The binder covered a patch of helices and loops on MJ0173, a putative transcriptional regulatory protein from Methanocaldococcus jannaschii, where exposed hydrophobic side chains lay among acidic and basic ones. Nothing was measured at the bench: both the structures and the effects on binding were computed predictions.

Target sequence: MVEDSFLTDTQIKVLKLRKKGLTQEEIAKMLGTSRANISMIEKRAKENIKKAYNTIKIYNRIMAPLSIEIEEGTDVLEIPDIVFKKADEEGIKVKYNTLELIELIKENASEFIEKRTVKKKFKIYILENGDLDVGGS

Starting antibody Fv: VH: EVQLVQSGAEVKKPGSSVKVSCKASGYTFTDYSISWVRQAPGQGLEWMGEIRPARGKTYYAQKFQGRVTITADESTSTAYMELSSLRSEDTAVYYCARGPPETSHMDYWGQGTLVTVSS VL: NFMLTQPHSVSESPGKTVTISCTRSSGSIGFGFVQWYQQRPGSAPTTVIYRYNKRPSGVPDRFSGSIDSSSNSASLTISGLKTEDEADYYCQSTDLFLSDTVFGGGTKLTVL

The predicted pose of the binder on its target:
């Protein structure tokens, strides 16, 4: 019995065959259908995977024990101090050290930052497992 | 009890490489970073770089970029520092140290490994 | 990288108070935190202060840390000096721009 998921049995079969290196045309011949149908099935499977990932991400942010708003005008180099002070005040553990946190900001918050200044406010979420996520407010 | 146990002293010739190991015990290896710090005889402390095991990001001091390689083996809870193109001024005690989250300090240190570079 | 400058040596009598300075050459002392380490001869360093002014468990409360933005410096203060406090002391901070770490040159504390 297949566990309930957003992937259909056919989508799973197509994804497995693609991982093995088969082309959509080869899979179409195996399954007695058109290449165009296999292309559509694969596209929908990938869309379902993306939506499932985003659903979990949104849920984790909703359930996050702490979110910290980083205001427009903030110097990016202040952010580690802001985050760790707030986490201490709330009794929440953060699984990042200073270097890791500044790298997360540089990599995942670049759209909110110009040079060293926050140009558009954003949130840093401390998730239940102590990991961090960055999102718009 | 947290322990960091380093490999033994080494004597190396100029131009060669050295690889020092740091075996961690008493804590969850992937929850903490490992830094490498050296100290030449009679001199101060000098940070070389750090790694967070399992996260794949490694940080290096600019002075050592291109000569130092820091790695970690989760299966043995062991970190490694390899320094290449050795010179006499690389003679030092090399320490590994554990870095806790939420900070940028080093809370537990290994015993140190003397590396002597001489012809 | 910025530099962290410490006095080469300081000395003081048992029971008195000593302050060791750590001055940052460029950028604010308020960025990247400041840690202080004690190193006795022949031993690995140990942390006495982290994140400017916090003490690890087991470090006596006679050790304290502070920063002063006007002089762009951090200070380690040791009150009620004991002979076992005789050691080398290093400050350390993080260069958040370059993503690396800087130690001060160290201060030899003599307790006479």
């Amino acid at each position: 019995m297949v566990e309930d998921s957003f992937l259909t049995d056919t989508q799973i079969k197509v994804l497995k065959l693609r991982k093995k290196g088969l082309t959509q045309e080869e899979i179409a011949k195996m399954l007695g259908t058109s290449r165009a149908n296999i292309s559509m099935i694969e596209k929908r499977a990938k869309e379902n995977i993306k939506k499932a990932y985003n659903t979990i991400k949104i849920y984790n942010r909703i359930m996050a024990p702490l979110s910290i708003e980083i205001e427009e005008g903030t110097d990016v180099l202040e952010i580690p101090d802001i985050v760790f002070k707030k986490a201490d005040e709330e009794g929440i553990k953060v699984k990042y050290n200073t270097l890791e946190l500044i790298e997360l900001i540089k990599e995942n918050a670049s759209e909110f930052i110009e040079k060293r200044t926050v140009k558009k406010k954003f949130k840093i979420y401390i998730l239940e497992n102590g990991d961090l996520d960055v999102g718009g407010s | 009890e947290v322990q960091l146990v380093q490999s033994g002293a080494e004597v190396k010739k100029p131009g060669s490489s050295v690889k020092v190991s740091c075996k961690a015990s008493g804590y969850t290896f992937t929850d903490y970073s490992i830094s490498w710090v050296r100290q030449a005889p009679g001199q101060g402390l000098e940070w070389m770089g750090e790694i967070r095991p399992a996260r794949g990001k490694t940080y290096y001091a600019q002075k050592f970029q291109g000569r130092v390689t820091i790695t970690a083996d989760e299966s043995t809870s062991t970190a490694y520092m390899e320094l290449s193109s050795l010179r006499s001024e690389d003679t030092a005690v090399y320490y590994c140290a554990r870095g806790p989250p939420e900070t940028s300090h080093m809370d537990y240190w290994g015993q140190g490994t003397l590396v002597t570079v001489s012809s | 990288n910025f530099m962290l400058t410490q006095p080469h040596s300081v000395s003081e009598s048992p029971g008195k108070t000593v302050t060791i300075s750590c001055t940052r050459s460029s950028g604010s002392i308020g960025f990247g935190f400041v840690q202080w380490y004690q190193q006795r001869p022949g031993s690995a360093p140990t942390t006495v202060i982290y994140r400017y002014n916090k003490r690890p468990s087991g470090v006596p409360d006679r050790f304290s840390g502070s920063i002063d933005s006007s002089s762009n410096s951090a200070s380690l203060t040791i009150s009620g000096l004991k002979t076992e406090d005789e050691a080398d002391y290093y400050c350390q901070s993080t260069d958040l721009f370059l993503s690396d770490t800087v130690f001060g040159g160290g201060t030899k504390l003599t307790v006479l």

Binder residues carry H: or L: for the heavy or light chain, and target residues have no prefix. Numbering is sequential along each chain.

At the start, CDR-H2 faced E100 and E103, CDR-H3 ran along K93 to T98, and the light chain reached L77, F84 and K106. Each variant was built on the baseline, the best design up to that point.

## H:S104L

Judged against the starting design, H:S104L conferred improved predicted binding. The CDR-H3 serine had only grazed T98, whereas leucine lay against N97, T98 and L99, probably burying more nonpolar surface. The binder also shifted, gaining a hydrogen bond from H:Y59 to E103 and losing one from H:E50 to N97. This variant became the baseline.

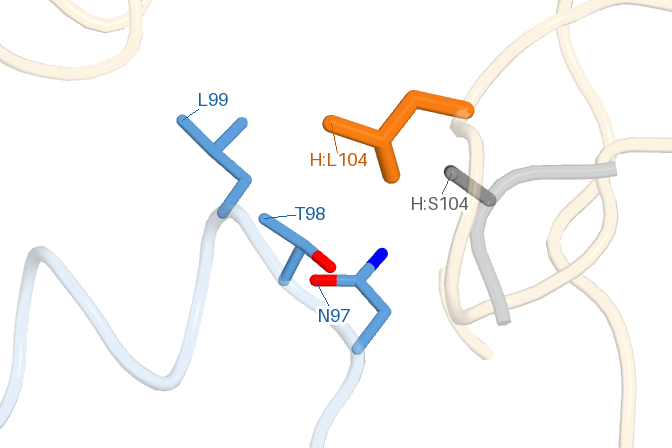
H:S104L beside N97, T98 and L99, with the old side chain gray, the new one orange and target residues blue. In every panel, a dashed line is a polar contact in that particular model; the text counts only contacts that most of the models share.

## H:R52N

The H:R52N variant was expected to bind more tightly than the baseline. In CDR-H2, arginine had formed a salt bridge with E100 and a hydrogen bond to the Y96 backbone. Asparagine hydrogen-bonded to E100 and the K95 backbone, while H:A54 settled against K95. A compact polar residue may have fitted well enough to outweigh the lost charge pair. The mutation was kept.

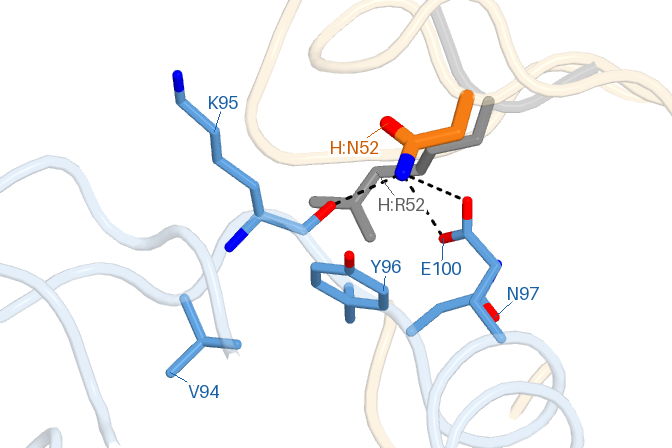
H:R52N with V94 to N97 and E100.

## L:R51K

Set against the baseline, L:R51K was indistinguishable in modelled binding. This CDR-L2 arginine, initially paired with D88, now bridged to D81, and lysine did the same. The arginine stayed.

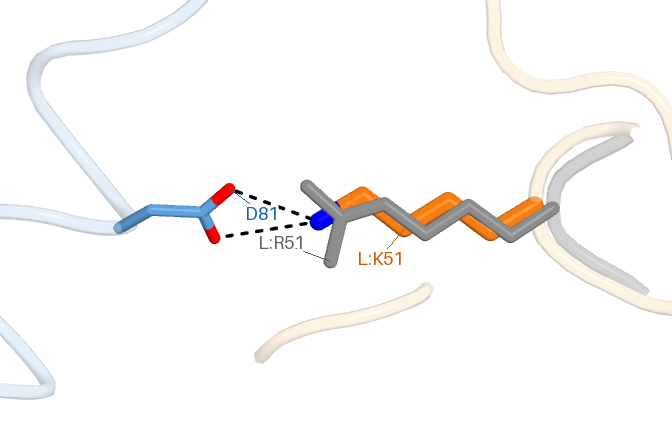
L:R51K beside D81.

## H:P101F and L:F31D

Together, H:P101F and L:F31D were predicted to benefit binding relative to the baseline. Proline had rested against N97 alone; the phenylalanine spread across F84 and K93 to N97, retaining the backbone hydrogen bonds to T98. In CDR-L1, aspartate turned a packing contact with R116 into a salt bridge. H:S33 and H:E50 also gained hydrogen bonds to N97. Broader packing and charge pairing could both have helped, and both mutations were carried forward.

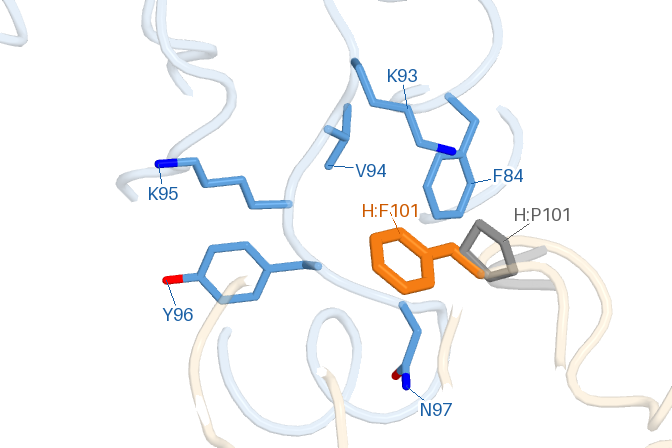
H:P101F with F84 and K93 to N97.

## H:D31E and L:D31Y

H:D31E with L:D31Y was predicted to preserve the baseline's affinity. H:E31 still touched K93 but lost its backbone hydrogen bond there, and L:Y31 lay against R116 in place of the salt bridge. That bridge therefore seemed replaceable. Neither mutation was kept.

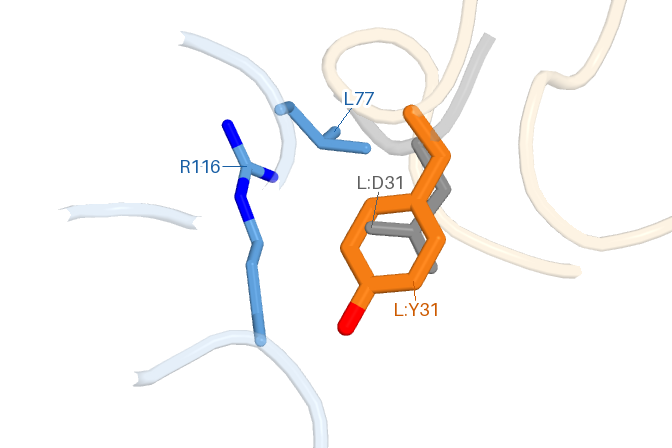
L:D31Y with L77 and R116.

## H:F101Q and L:R51N

Against the baseline, H:F101Q with L:R51N diminished computed binding. Glutamine hydrogen-bonded to K93 and the backbones of V94 and Y96, but its packing shrank to F84 and N97. L:N51 gave up the D81 salt bridge, and H:S33 and H:E50 lost their bonds to N97. The new polar contacts apparently could not cover these losses, and the pair was dropped.

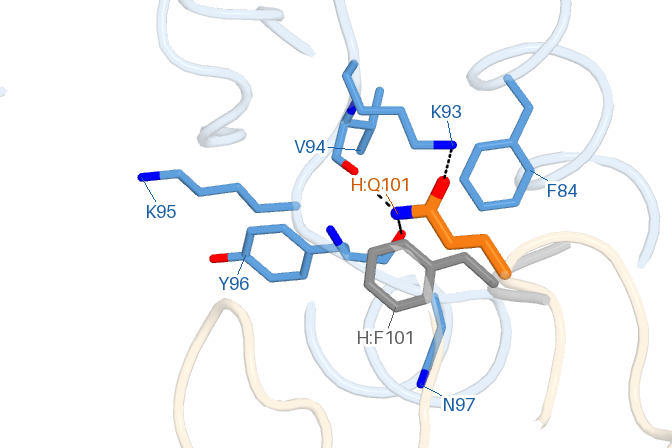
H:F101Q with F84 and K93 to N97.

## L:R51H

The L:R51H variant was expected to bind about as tightly as the baseline, which stood. Histidine only brushed D81, so the salt bridge looked dispensable. By inference, H:F101Q was the likelier cause of the preceding decline, although it was not tested alone.

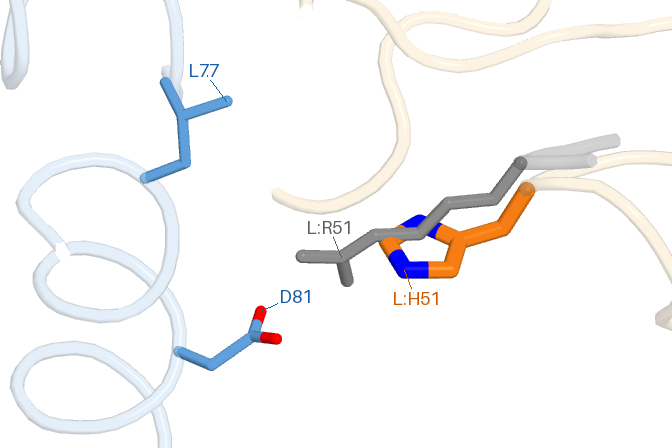
L:R51H with L77 and D81.

## L:S99A

When L:S99A was compared with the baseline, their predicted binding could not be told apart. Serine and alanine at this CDR-L3 position both made only glancing contact with the target's L99, leaving little to lose with the hydroxyl. Serine was retained.

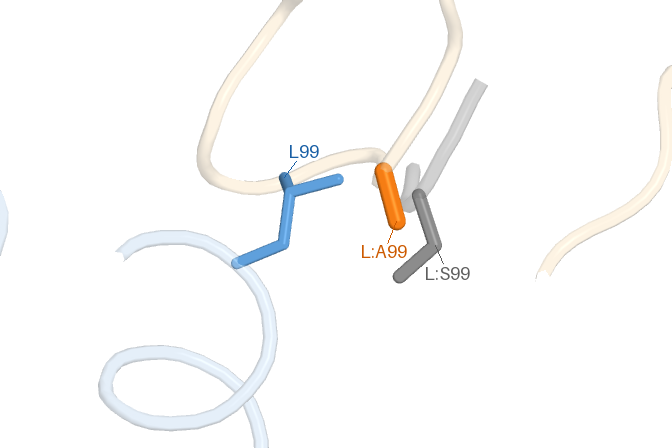
L:S99A beside the target's L99.

## H:F101Y and H:L104H

H:F101Y with H:L104H was modelled as slightly detrimental relative to the baseline. Tyrosine reproduced the phenylalanine's contacts, while histidine held N97 and L99 but lost T98. A polar ring may have suited that spot less well than leucine, though a cost from the tyrosine hydroxyl could not be excluded. Both were set aside.

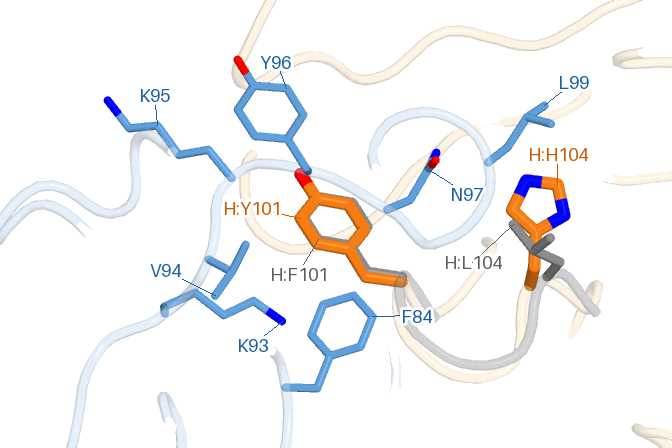
H:F101Y and H:L104H with F84, K93 to N97 and L99.

## H:E102H

H:E102H was predicted to leave affinity near the baseline's. Glutamate had leaned on F84, close to the like charge of D88. Histidine removed that pairing, kept F84 and hydrogen-bonded to D81. The contacts did not explain why this brought no gain, and glutamate stayed.

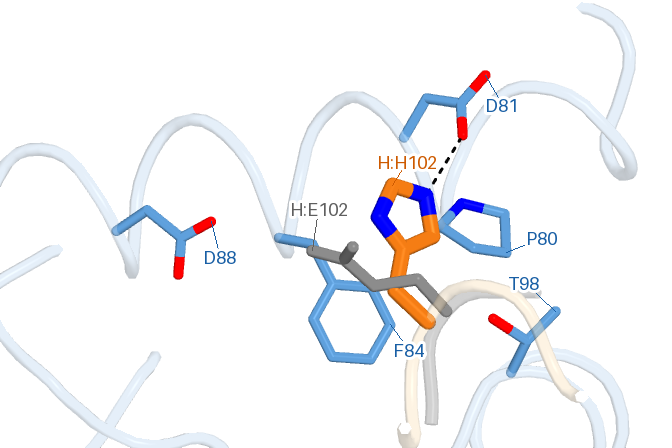
H:E102H with P80, D81, F84, D88 and T98.

## H:R55E and H:K57H

Judged against the baseline, H:R55E with H:K57H gave slightly weaker predicted binding. Arginine and lysine had formed salt bridges with E100 and E103, respectively. Glutamate paired with K95 instead, and histidine scarcely reached either acid. The new bridge probably fell short of replacing the positive charge facing this acidic helix, and the baseline stood.

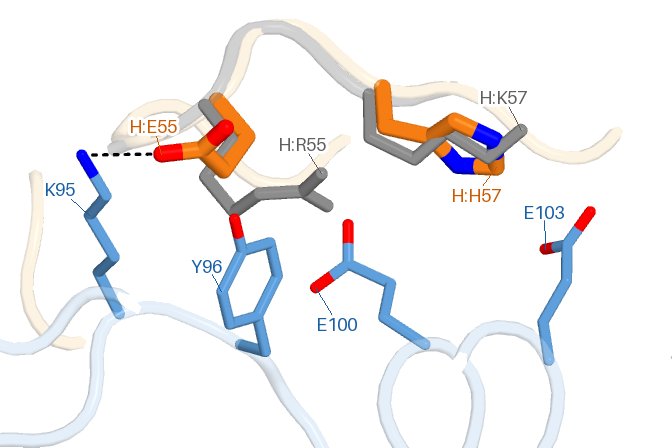
H:R55E and H:K57H with K95, Y96, E100 and E103.

## H:K57R and L:G30W

The variant carrying H:K57R and L:G30W was expected to match the baseline in binding. Arginine preserved the contact with E100 and the bridge to E103. Tryptophan, like glycine, bonded to R116 through its backbone, and its ring added no contact. Neither was adopted.

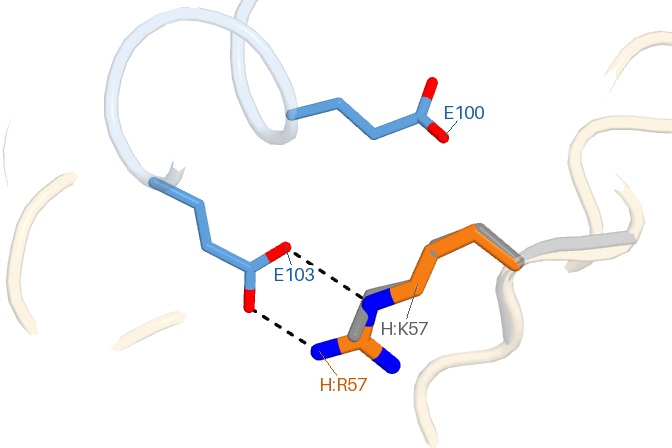
H:K57R with E100 and E103.

## L:D31E and L:R51Y

Set beside the baseline, L:D31E with L:R51Y showed much the same computed binding. The longer acid kept the R116 bridge and reached L77, while tyrosine replaced the D81 salt bridge with a hydrogen bond. L:F97 exchanged its contacts with L77 and R116 for K115, so gains and losses may have balanced. The baseline was unchanged.

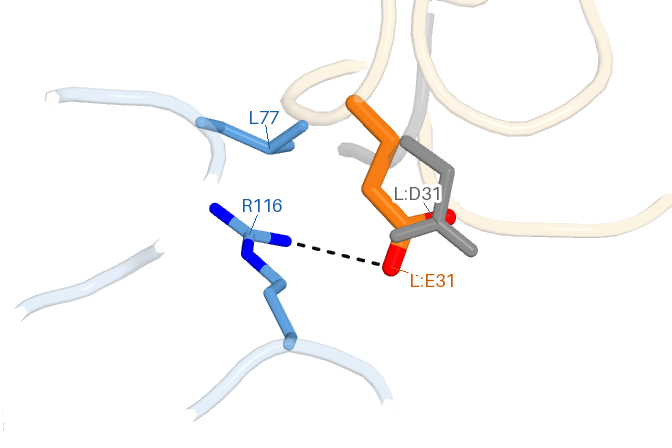
L:D31E with L77 and R116.

## L:F33L

Relative to the baseline, L:F33L was predicted to be neutral. Phenylalanine had touched T98, and leucine made no lasting target contact, suggesting that this ring contributed little. The mutation was not kept.

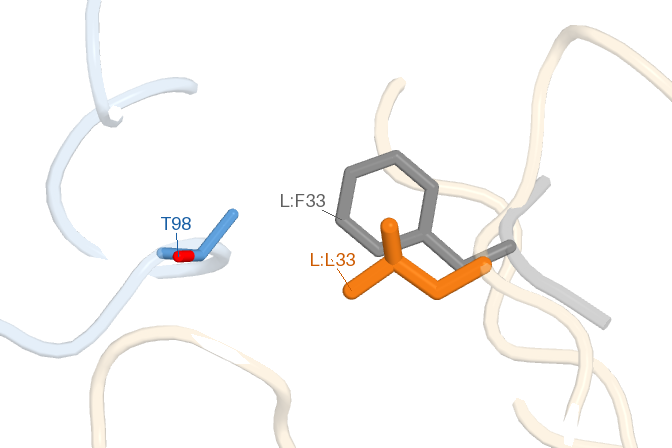
L:F33L beside T98.

## H:E102F

H:E102F was predicted to maintain the baseline's affinity and was not adopted. The ring extended the packing from F84 to P80 and D81 and removed the charge near D88. Glutamate, histidine and phenylalanine all shared a backbone hydrogen bond to T98, which perhaps mattered more than the side chain.

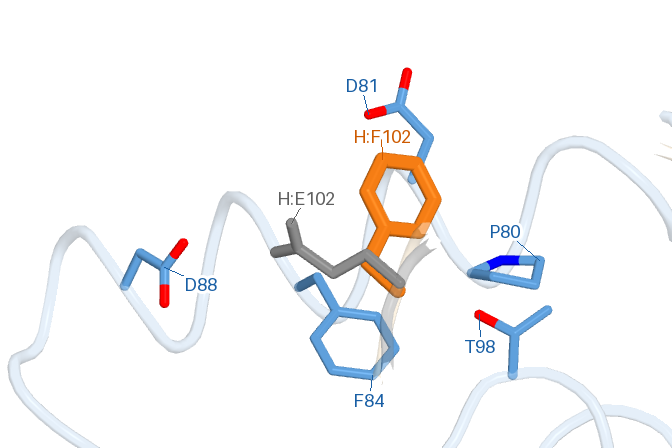
H:E102F with P80, D81, F84, D88 and T98.

## The best design and the target's preferences

The best design carried H:R52N, H:P101F, H:S104L and L:F31D. It was predicted to bind far better than the start, with a confidently modelled interface.

Final sequence: VH: EVQLVQSGAEVKKPGSSVKVSCKASGYTFTDYSISWVRQAPGQGLEWMGEINPARGKTYYAQKFQGRVTITADESTSTAYMELSSLRSEDTAVYYCARGPFETLHMDYWGQGTLVTVSS VL: NFMLTQPHSVSESPGKTVTISCTRSSGSIGDGFVQWYQQRPGSAPTTVIYRYNKRPSGVPDRFSGSIDSSSNSASLTISGLKTEDEADYYCQSTDLFLSDTVFGGGTKLTVL

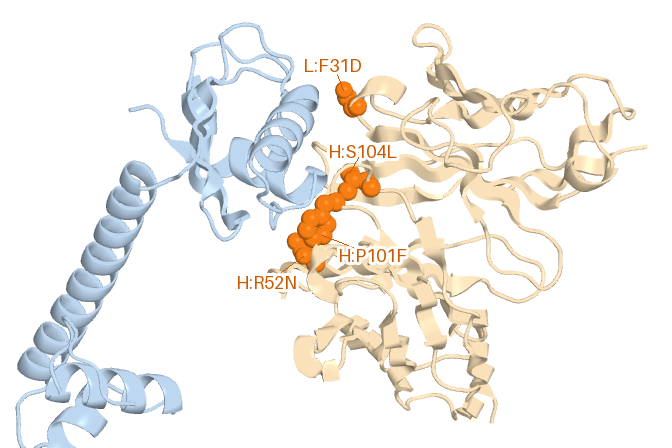
The final complex, with the target pale blue, the binder pale orange and side chains that differ from the start as orange spheres.

The predictions favored a heavy chain fitted closely to the stretch from K93 to E103. In CDR-H3, that meant leucine at H:104 against N97 to L99, backbone hydrogen bonds to T98 and, on the evidence of paired mutations, an aromatic ring at H:101 between F84 and the target loop. In CDR-H2, it meant a compact polar asparagine at H:52, with basic residues at H:55 and H:57 facing E100 and E103.

The light chain was more forgiving: an acid or tyrosine served at L:31 beside R116, and single mutations at L:33, L:51 and L:99 changed little, as did those at H:102. The combinations to avoid, by these predictions, were those that put polar residues in place of the hydrophobic ones at H:101 or H:104, or that stripped the positive charge from H:55 and H:57 together.